Varying a nanobody against the pyocin activator protein PrtN

A tyrosine in a loop, just past the end of a helix, was the landmark of this site on PrtN, the pyocin activator protein from Acinetobacter. The starting nanobody met it with an aromatic ring and a hydrogen bond from CDR3, the third of its binding loops. The structures and effects on binding described here all came from a prediction model, so they are plausible guesses rather than measurements.

Target sequence: MKDAKLNIADFLFMQFRTATPTLENVCAVYYPHLCKAKQLEKARKMEFPFICFRIDNSQKSHYLVDLLDLAFVLDNSYKKHYEDFKKINPLIPKSGFLA

Starting nanobody: QVQLQESGGGLVQPGGSLRLSCAASGFTVSYYRMSWVRQAPGEGREWVSSIIPVRGYTYYDDSVKGRFTIARDNVKNTLYLLMDSLKSDDTAVYYCTTTMFDPLRLENTEVWGQGTQVTVSS

The two are predicted to dock like this:
Amino acid sequence: MKDAKLNIADFLFMQFRTATPTLENVCAVYYPHLCKAKQLEKARKMEFPFICFRIDNSQKSHYLVDLLDLAFVLDNSYKKHYEDFKKINPLIPKSGFLA
Amino acid sequence: QVQLQESGGGLVQPGGSLRLSCAASGFTVSYYRMSWVRQAPGEGREWVSSIIPVRGYTYYDDSVKGRFTIARDNVKNTLYLLMDSLKSDDTAVYYCTTTMFDPLRLENTEVWGQGTQVTVSS
């Protein structure tokens, strides 16, 4: 158990069973409040934190997400949240007296 | 408290060049997809260019390909837009921006600078 760190890429591969899940499938998990129209709008406008791409030039093709890119985004987001939590909860002196 | 501050805009003649800078604080630019977006008077916002986290692949709108270059300096924690062969159509306020995923709310948070004006006039 030396490396107890969660390998997010392996977790995502077990979850999505592919290296390039569809944007719809990614959003079902990580953006459950976005309807399909909004998902497509954000992908087209480059408004996701990860790369969305299509296999061909067709506007009808599904957007796909690179699993490793998604893993980095999630890992980075969890680390940033933990860092922000530490800033909000600094080492507070126990006694705190006596202003 | 993440912040972005643009600078380097100004008045330039057609065919001229400018370098925009975007100083970031509260986060590391190389860990996020950083973008430039512009807005001309009376128009909506238009995506210009992006650079992806870590690997640093760059993407450009067709209207600026070959003329603009996005870059970042990880030591200065700064994003740049090098603009060459400027045209009157490039006149706009240029914003530096990024989108961050919020794992608690399951939604995106956008960070925007205040913008820097670029004016191309003969």
């Amino acid at each position: 158990m030396k490396d107890a760190k969660l390998n997010i890429a392996d977790f995502l591969f077990m979850q999505f069973r592919t290296a390039t899940p569809t944007l719809e499938n990614v959003c079902a998990v990580y953006y459950p409040h976005l309807c399909k129209a909004k998902q497509l709008e954000k992908a087209r406008k480059m408004e996701f934190p990860f790369i969305c791409f299509r296999i061909d030039n067709s506007q009808k093709s599904h957007y796909l997400v690179d699993l490793l890119d998604l893993a980095f985004v999630l890992d980075n987001s969890y680390k940033k949240h933990y860092e922000d939590f530490k800033k909000i909860n600094p080492l507070i002196p126990k006694s705190g007296f006596l202003a | 408290q993440v912040q972005l501050q643009e600078s380097g805009g100004g008045l330039v003649q057609p065919g001229g060049s400018l370098r925009l800078s975007c100083a970031a604080s509260g986060f590391t630019v190389s860990y996020y997809r950083m973008s430039w977006v512009r807005q001309a008077p009376g128009e909506g916002r238009e995506w210009v260019s992006s650079i992806i986290p870590v690997r640093g692949y760059t993407y450009y709108d067709d209207s600026v390909k070959g003329r603009f270059t996005i870059a970042r300096d990880n030591v200065k924690n700064t994003l740049y837009l090098l603009m060459d062969s400027l045209k009157s159509d490039d006149t706009a306020v240029y914003y530096c921006t990024t989108t961050m995923f919020d794992p608690l709310r399951l939604e995106n948070t956008e960070v925007w600078g205040q913008g820097t004006q670029v004016t191309v006039s003969s």

That tyrosine was the target's Y31; the nanobody, numbered sequentially rather than by an antibody scheme, had a Y31 of its own. Each mutant was made from the running best, initially the starting design, and compared with it.

The first mutant, L106->V, shortened a CDR3 leucine that rested against target P32 and hydrogen-bonded through its backbone to target H33. The predicted effect was strongly negative. The nanobody could no longer be placed reliably, perhaps because valine, which branches right beside the backbone, fitted this part of the loop poorly.

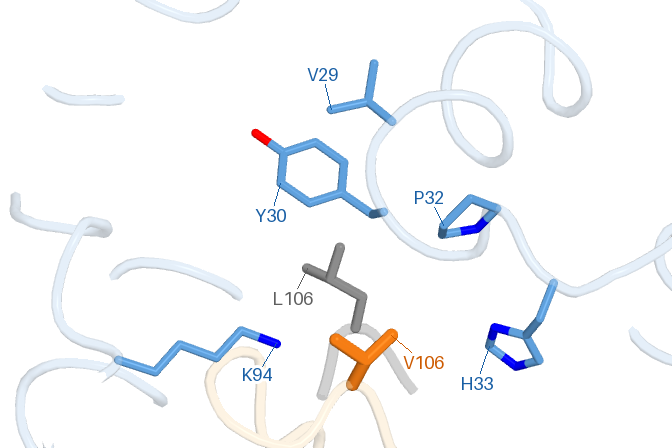
L106->V, with the old side chain in gray, the new one in orange, and target residues including Y30, P32 and H33 in blue. Here and below, any dashes link polar atoms that lie close in one sampled model; some don't hold up in repeat predictions, and the text doesn't count them.

In CDR1, Y31->I + Y32->F replaced two nanobody tyrosines. The first touched target F72 and made a backbone hydrogen bond to target N76, and the second also hydrogen-bonded to N76. Predicted binding was about unchanged, and the pair was not kept. I31 preserved the old contacts and leaned on N76 too, while F32 had no steady partner, suggesting that the hydrogen bond from position 32 was dispensable in this combination.

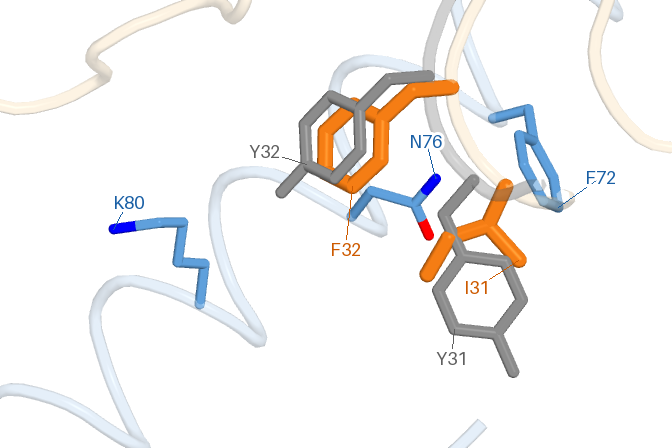
Y31->I + Y32->F beside target F72, N76 and K80.

N108->M put methionine in place of the CDR3 asparagine that lay against target Y31 and hydrogen-bonded to it. This mutant was a far poorer predicted binder, with no dependable placement. Methionine is a weak hydrogen-bond partner, so the target tyrosine probably favored a polar neighbor here.

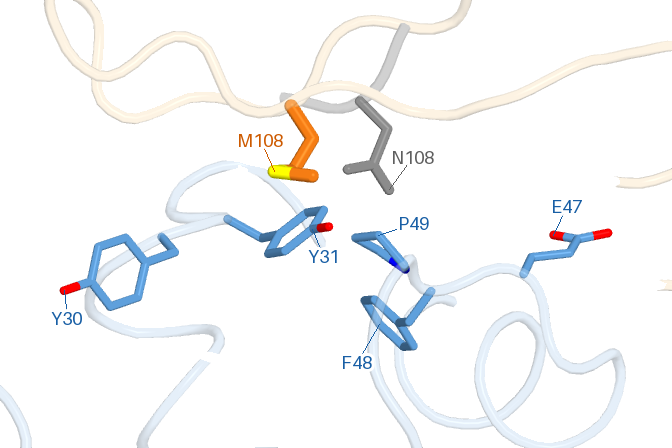
N108->M near target Y31, E47 and P49.

T99->K brought a long, positive side chain to a CDR3 position where threonine only grazed target E47, F48 and P49. The predicted effect was sharply negative, and the binding geometry became uncertain. Despite the acidic E47 nearby, there may have been too little room for lysine against this loop.

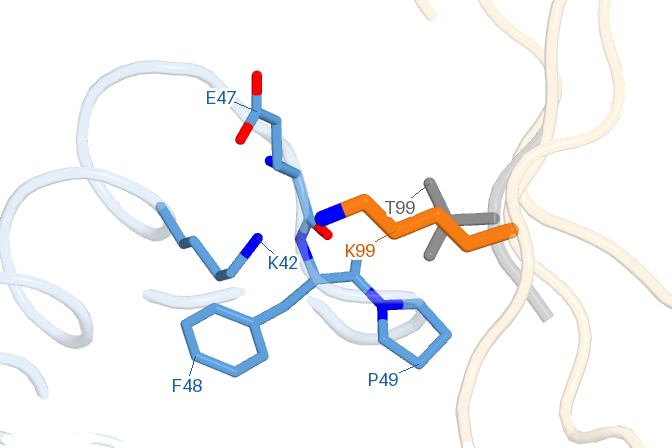
T99->K laid onto the earlier design's pose, with target K42, E47, F48 and P49.

P103->K replaced the CDR3 proline that sat against the target's helical residues S77 and Y78. The result was a poorer predicted binder. No trustworthy arrangement emerged, and one possibility is that a charge was unwelcome on this partly nonpolar surface.

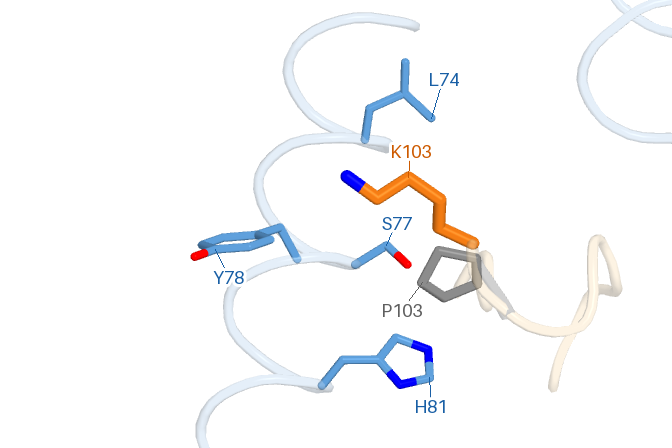
P103->K alongside target L74, S77, Y78 and H81.

Y32->Q exchanged the CDR1 tyrosine that hydrogen-bonded to target N76 for a flexible amide. Its predicted effect was strongly negative, leaving the complex poorly defined. Glutamine can form hydrogen bonds, yet it fared badly where phenylalanine had been tolerated in a pair, so the ring may have mattered more than the bond.

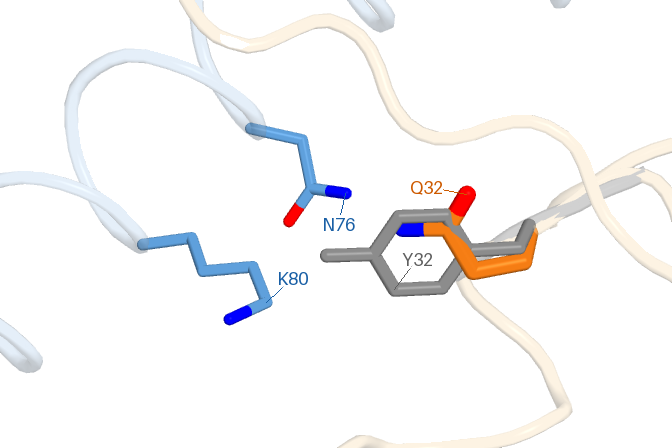
Y32->Q overlaid on the earlier design's pose, near target N76 and K80.

In CDR2, R55->F swapped an arginine that formed a salt bridge with target D66 for an uncharged ring. The mutant was a much poorer predicted binder and found no convincing position. Phenylalanine cannot pair with an acid, which probably made it a bad match for the target patch around D66 and D69.

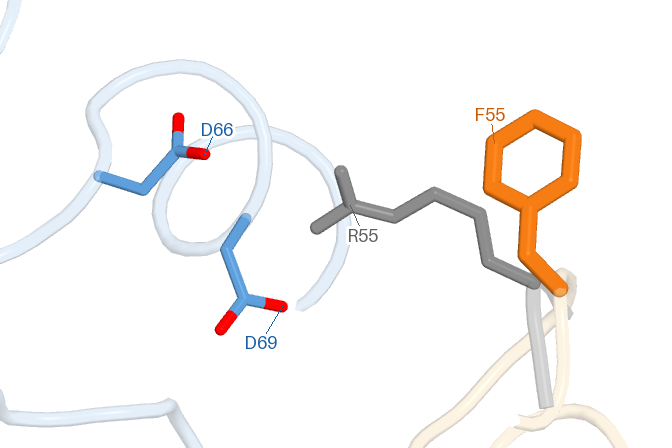
R55->F laid onto the earlier design's pose, with target D66 and D69.

N108->D turned the CDR3 amide that hydrogen-bonded to target Y31 into an acid of nearly the same shape. The predicted effect was large and positive, and this mutant became the running best. D108 kept the bond and the contact with Y31, touched target P49 and formed a salt bridge with target K42, although nanobody F101 lost its packing against target S77. Adding a complementary charge while preserving the hydrogen bond was the likely advantage, and methionine had offered neither.

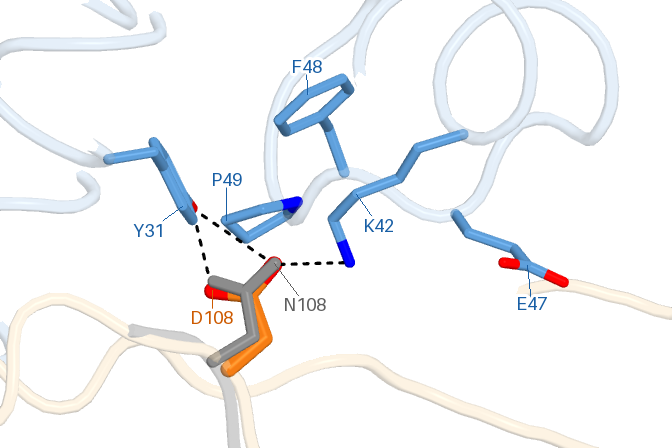
N108->D among target Y31, K42 and P49.

P103->L placed leucine where the CDR3 proline now touched target S77, Y78 and H81. The predicted effect was roughly neutral, so proline stayed. L103 reached target Y30 and bonded through its backbone to S77, while nanobody D102 gained a hydrogen bond to H81. The position apparently could accommodate another nonpolar residue, though the rearranged contacts brought no net benefit.

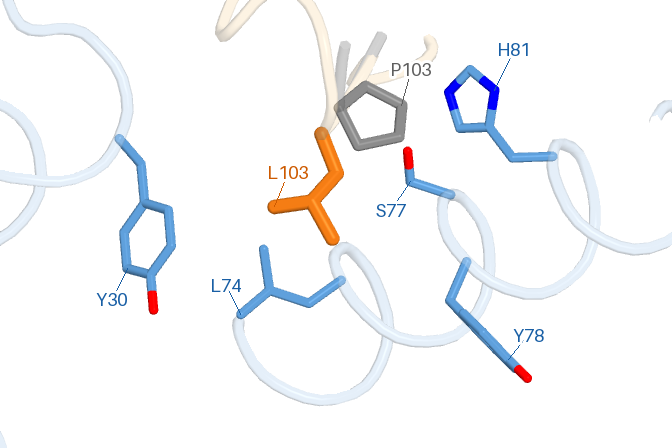
P103->L with target Y30, S77, Y78 and H81.

F101->M removed the CDR3 ring nestled among target Y30, Y31 and L74, at a residue whose backbone bonded to target S77. This made a far poorer predicted binder. The nanobody shifted, with M101 lying against target Y31, K42, E47 and F48, and CDR1 lost its contact with target F72 and hydrogen bonds to N76 and F48. The phenyl ring seemed to anchor the whole arrangement.

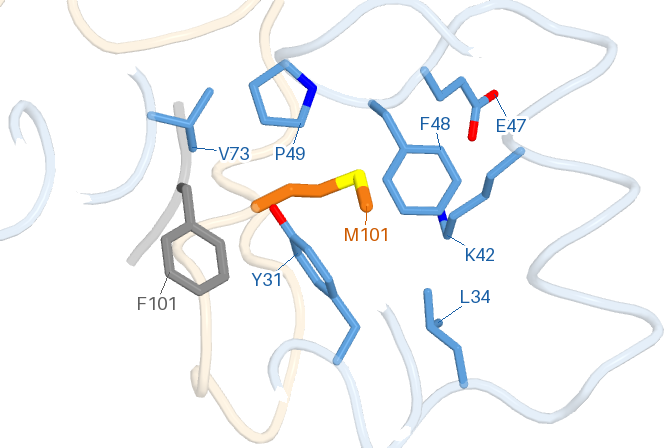
F101->M near target Y31, K42, E47 and F48.

R33->V shortened a CDR1 arginine that hydrogen-bonded to the backbone of target M46 and F48 and lay against M46 and I51. The predicted effect was heavily negative, and no reliable complex formed in the model. Valine has neither the reach nor the side-chain donors to engage backbone carbonyls, which probably explained the loss.

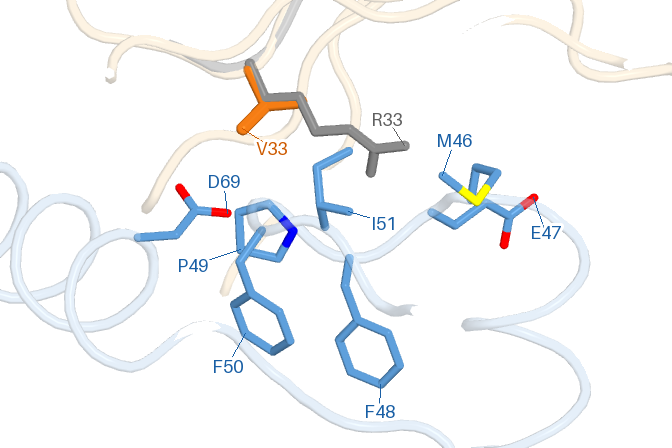
R33->V overlaid on the earlier design's pose, beside target M46, F48 and I51.

R105->T altered a CDR3 arginine that had no lasting contact with the target. The mutant was a much poorer predicted binder, and its placement was uncertain. Direct contacts did not explain this; a long, charged residue may have supported the loop's shape.

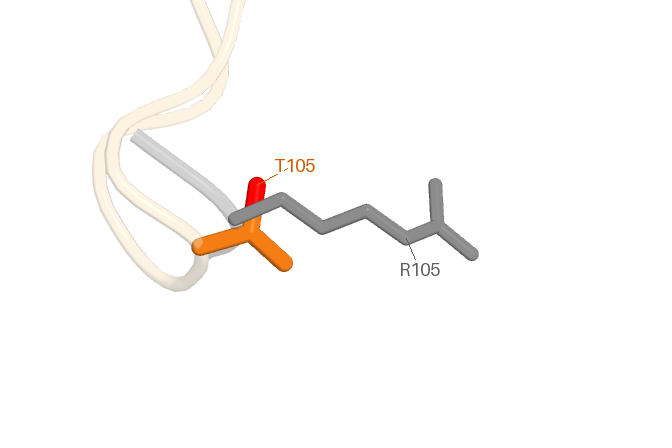
R105->T, with no target residue close enough to be drawn.

Y31->N + R105->K combined a smaller residue at the CDR1 position touching target F72 with a different positive residue at that unengaged CDR3 position. Together they had a positive predicted effect, and both entered the running best. N31 still touched F72 and made a backbone hydrogen bond to target N76, K105 brushed target H33, and nanobody F101 lost its backbone bond to target S77. These small changes gave no clear explanation, and neither substitution could be credited alone.

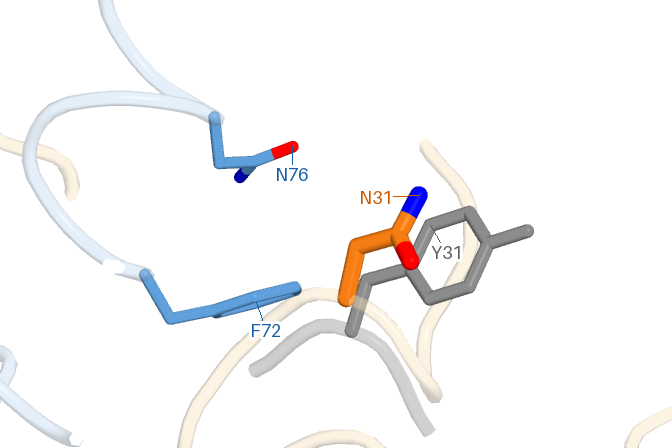
The Y31->N substitution beside target F72 and N76.

F101->W enlarged the CDR3 ring that sat among target Y30, Y31, L74 and S77. The outcome was a far poorer predicted binder. Yet tryptophan reached further, to target P49, F50, L70 and V73, and hydrogen-bonded to target Y31. The contacts alone did not account for the decline, but together with the methionine result it suggested a pocket suited to phenylalanine's size and shape.

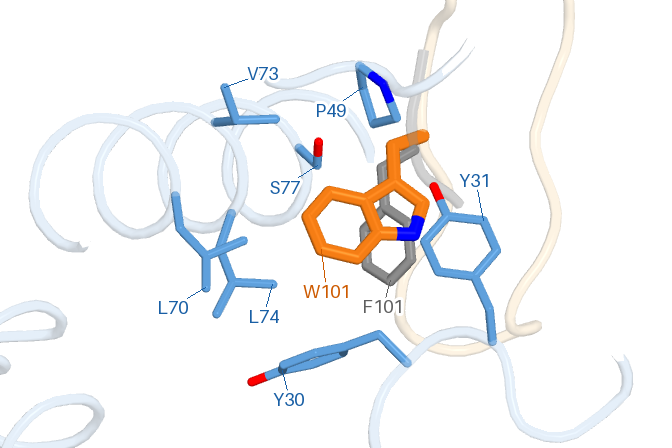
F101->W among target Y30, Y31, P49, L70, V73 and L74.

L104->F introduced a ring where a CDR3 leucine leaned on target H81. It made little predicted difference, and leucine was retained. F104 touched target Y78 as well as H81, so this position seemed to have room for extra bulk without rewarding it.

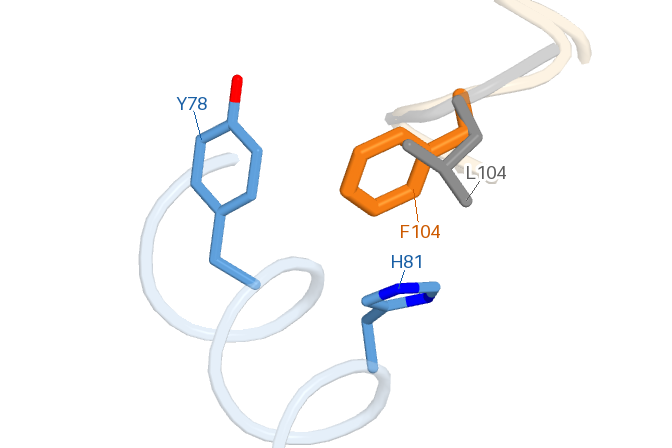
L104->F next to target Y78 and H81.

L106->I moved the branch point of the CDR3 side chain resting on target P32. The predicted effect was strongly negative. I106 kept that contact and added target Y30, while nanobody R55 regained its salt bridge to D66 and F101 its backbone bond to S77, so the contacts offered no explanation. Isoleucine and valine both branch beside the backbone, however, and that shared shape may have strained the loop.

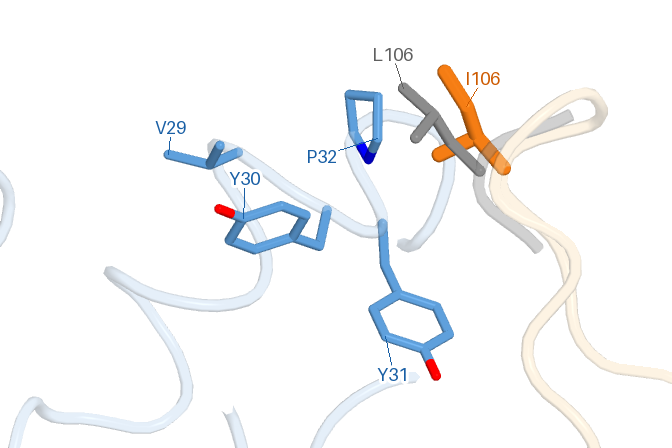
L106->I beside target V29, Y30, Y31 and P32.

R33->K kept the charge of the CDR1 arginine, which at this stage bonded to the backbone of target F48 and touched P49 and I51. This mutant was a better predicted binder and became the running best. K33 held those contacts and also bonded to the backbone of target M46. Arginine had made that bond in an earlier design, so the advantage may have lain in how lysine's compact tip fitted between the carbonyls.

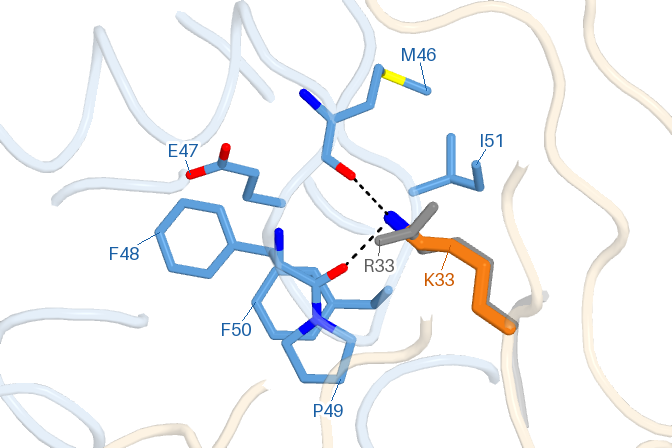
R33->K with target M46, F48, P49 and I51.

K33->D reversed the charge and shortened the CDR1 side chain that bonded to the backbone of target M46 and F48. The predicted effect was severely negative, with no well-defined binding arrangement. Aspartate cannot donate those hydrogen bonds, and its charge was probably unfavorable near the carbonyl oxygens and target E47.

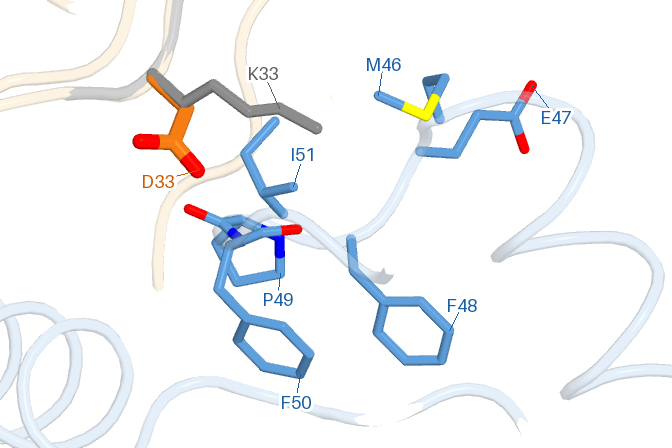
K33->D laid onto the earlier design's pose, near target M46, E47 and F48.

Y32->L + P103->N replaced both the CDR1 tyrosine bonded to target N76 and the CDR3 proline lying against target S77 and Y78. The pair gave a poorer predicted binder and was not carried forward. L32 only skimmed N76, whereas N103 hydrogen-bonded to target S77 and H81. Losing the ring at position 32 would fit the earlier results as a cause, but losing proline's rigidity could also have contributed.

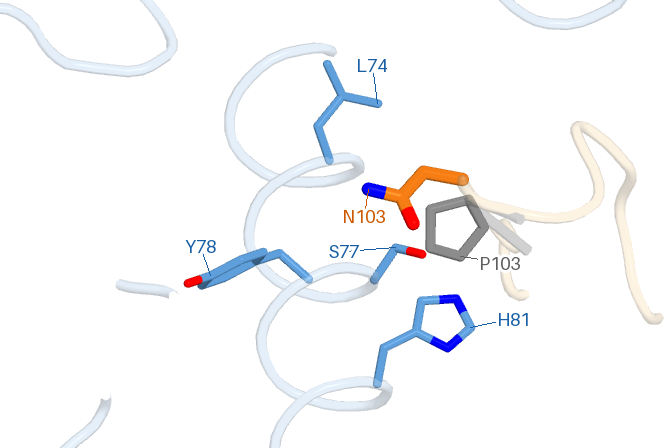
The P103->N substitution alongside target L74, S77, Y78 and H81.

The best design overall carried Y31->N + R33->K + R105->K + N108->D. It was a far better predicted binder than the start, with a confidently modelled interface.

Its sequence: QVQLQESGGGLVQPGGSLRLSCAASGFTVSNYKMSWVRQAPGEGREWVSSIIPVRGYTYYDDSVKGRFTIARDNVKNTLYLLMDSLKSDDTAVYYCTTTMFDPLKLEDTEVWGQGTQVTVSS

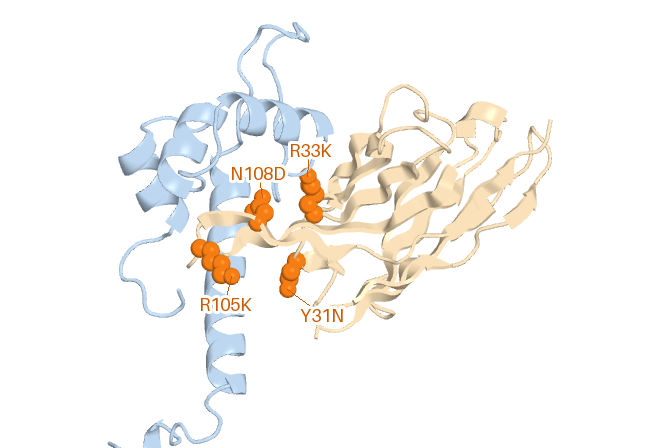
The whole final complex, with the target in pale blue, the nanobody in pale orange and the side chains that differ from the start as orange spheres.

Taken together, the predictions favored a binder with closely fitted nonpolar residues in CDR3 and well-placed charges around them. Nanobody position 101 did best as phenylalanine, set among target Y30, Y31 and L74, and position 106 as leucine against target P32. The clearest gain came from aspartate at 108, which engaged target Y31 and K42. Position 33 favored a long, positive hydrogen-bond donor for the backbone of target M46 and F48, with lysine ahead of arginine. The predictions also supported arginine at 55 facing target D66 or D69, an aromatic ring at 32, a small residue such as threonine at 99 and, for less evident reasons, a positive residue at 105.

Nanobody positions 31, 103 and 104 allowed some variation. The predicted liabilities were a flexible or oversized replacement at 101, branching beside the backbone at 106, lysine at 99 or 103, glutamine at 32, methionine at 108, and loss of the long positive side chains at 33, 55 or 105. On this target, extra contacts alone were a poor guide, and the predictions favored side chains that matched the local shape and charge.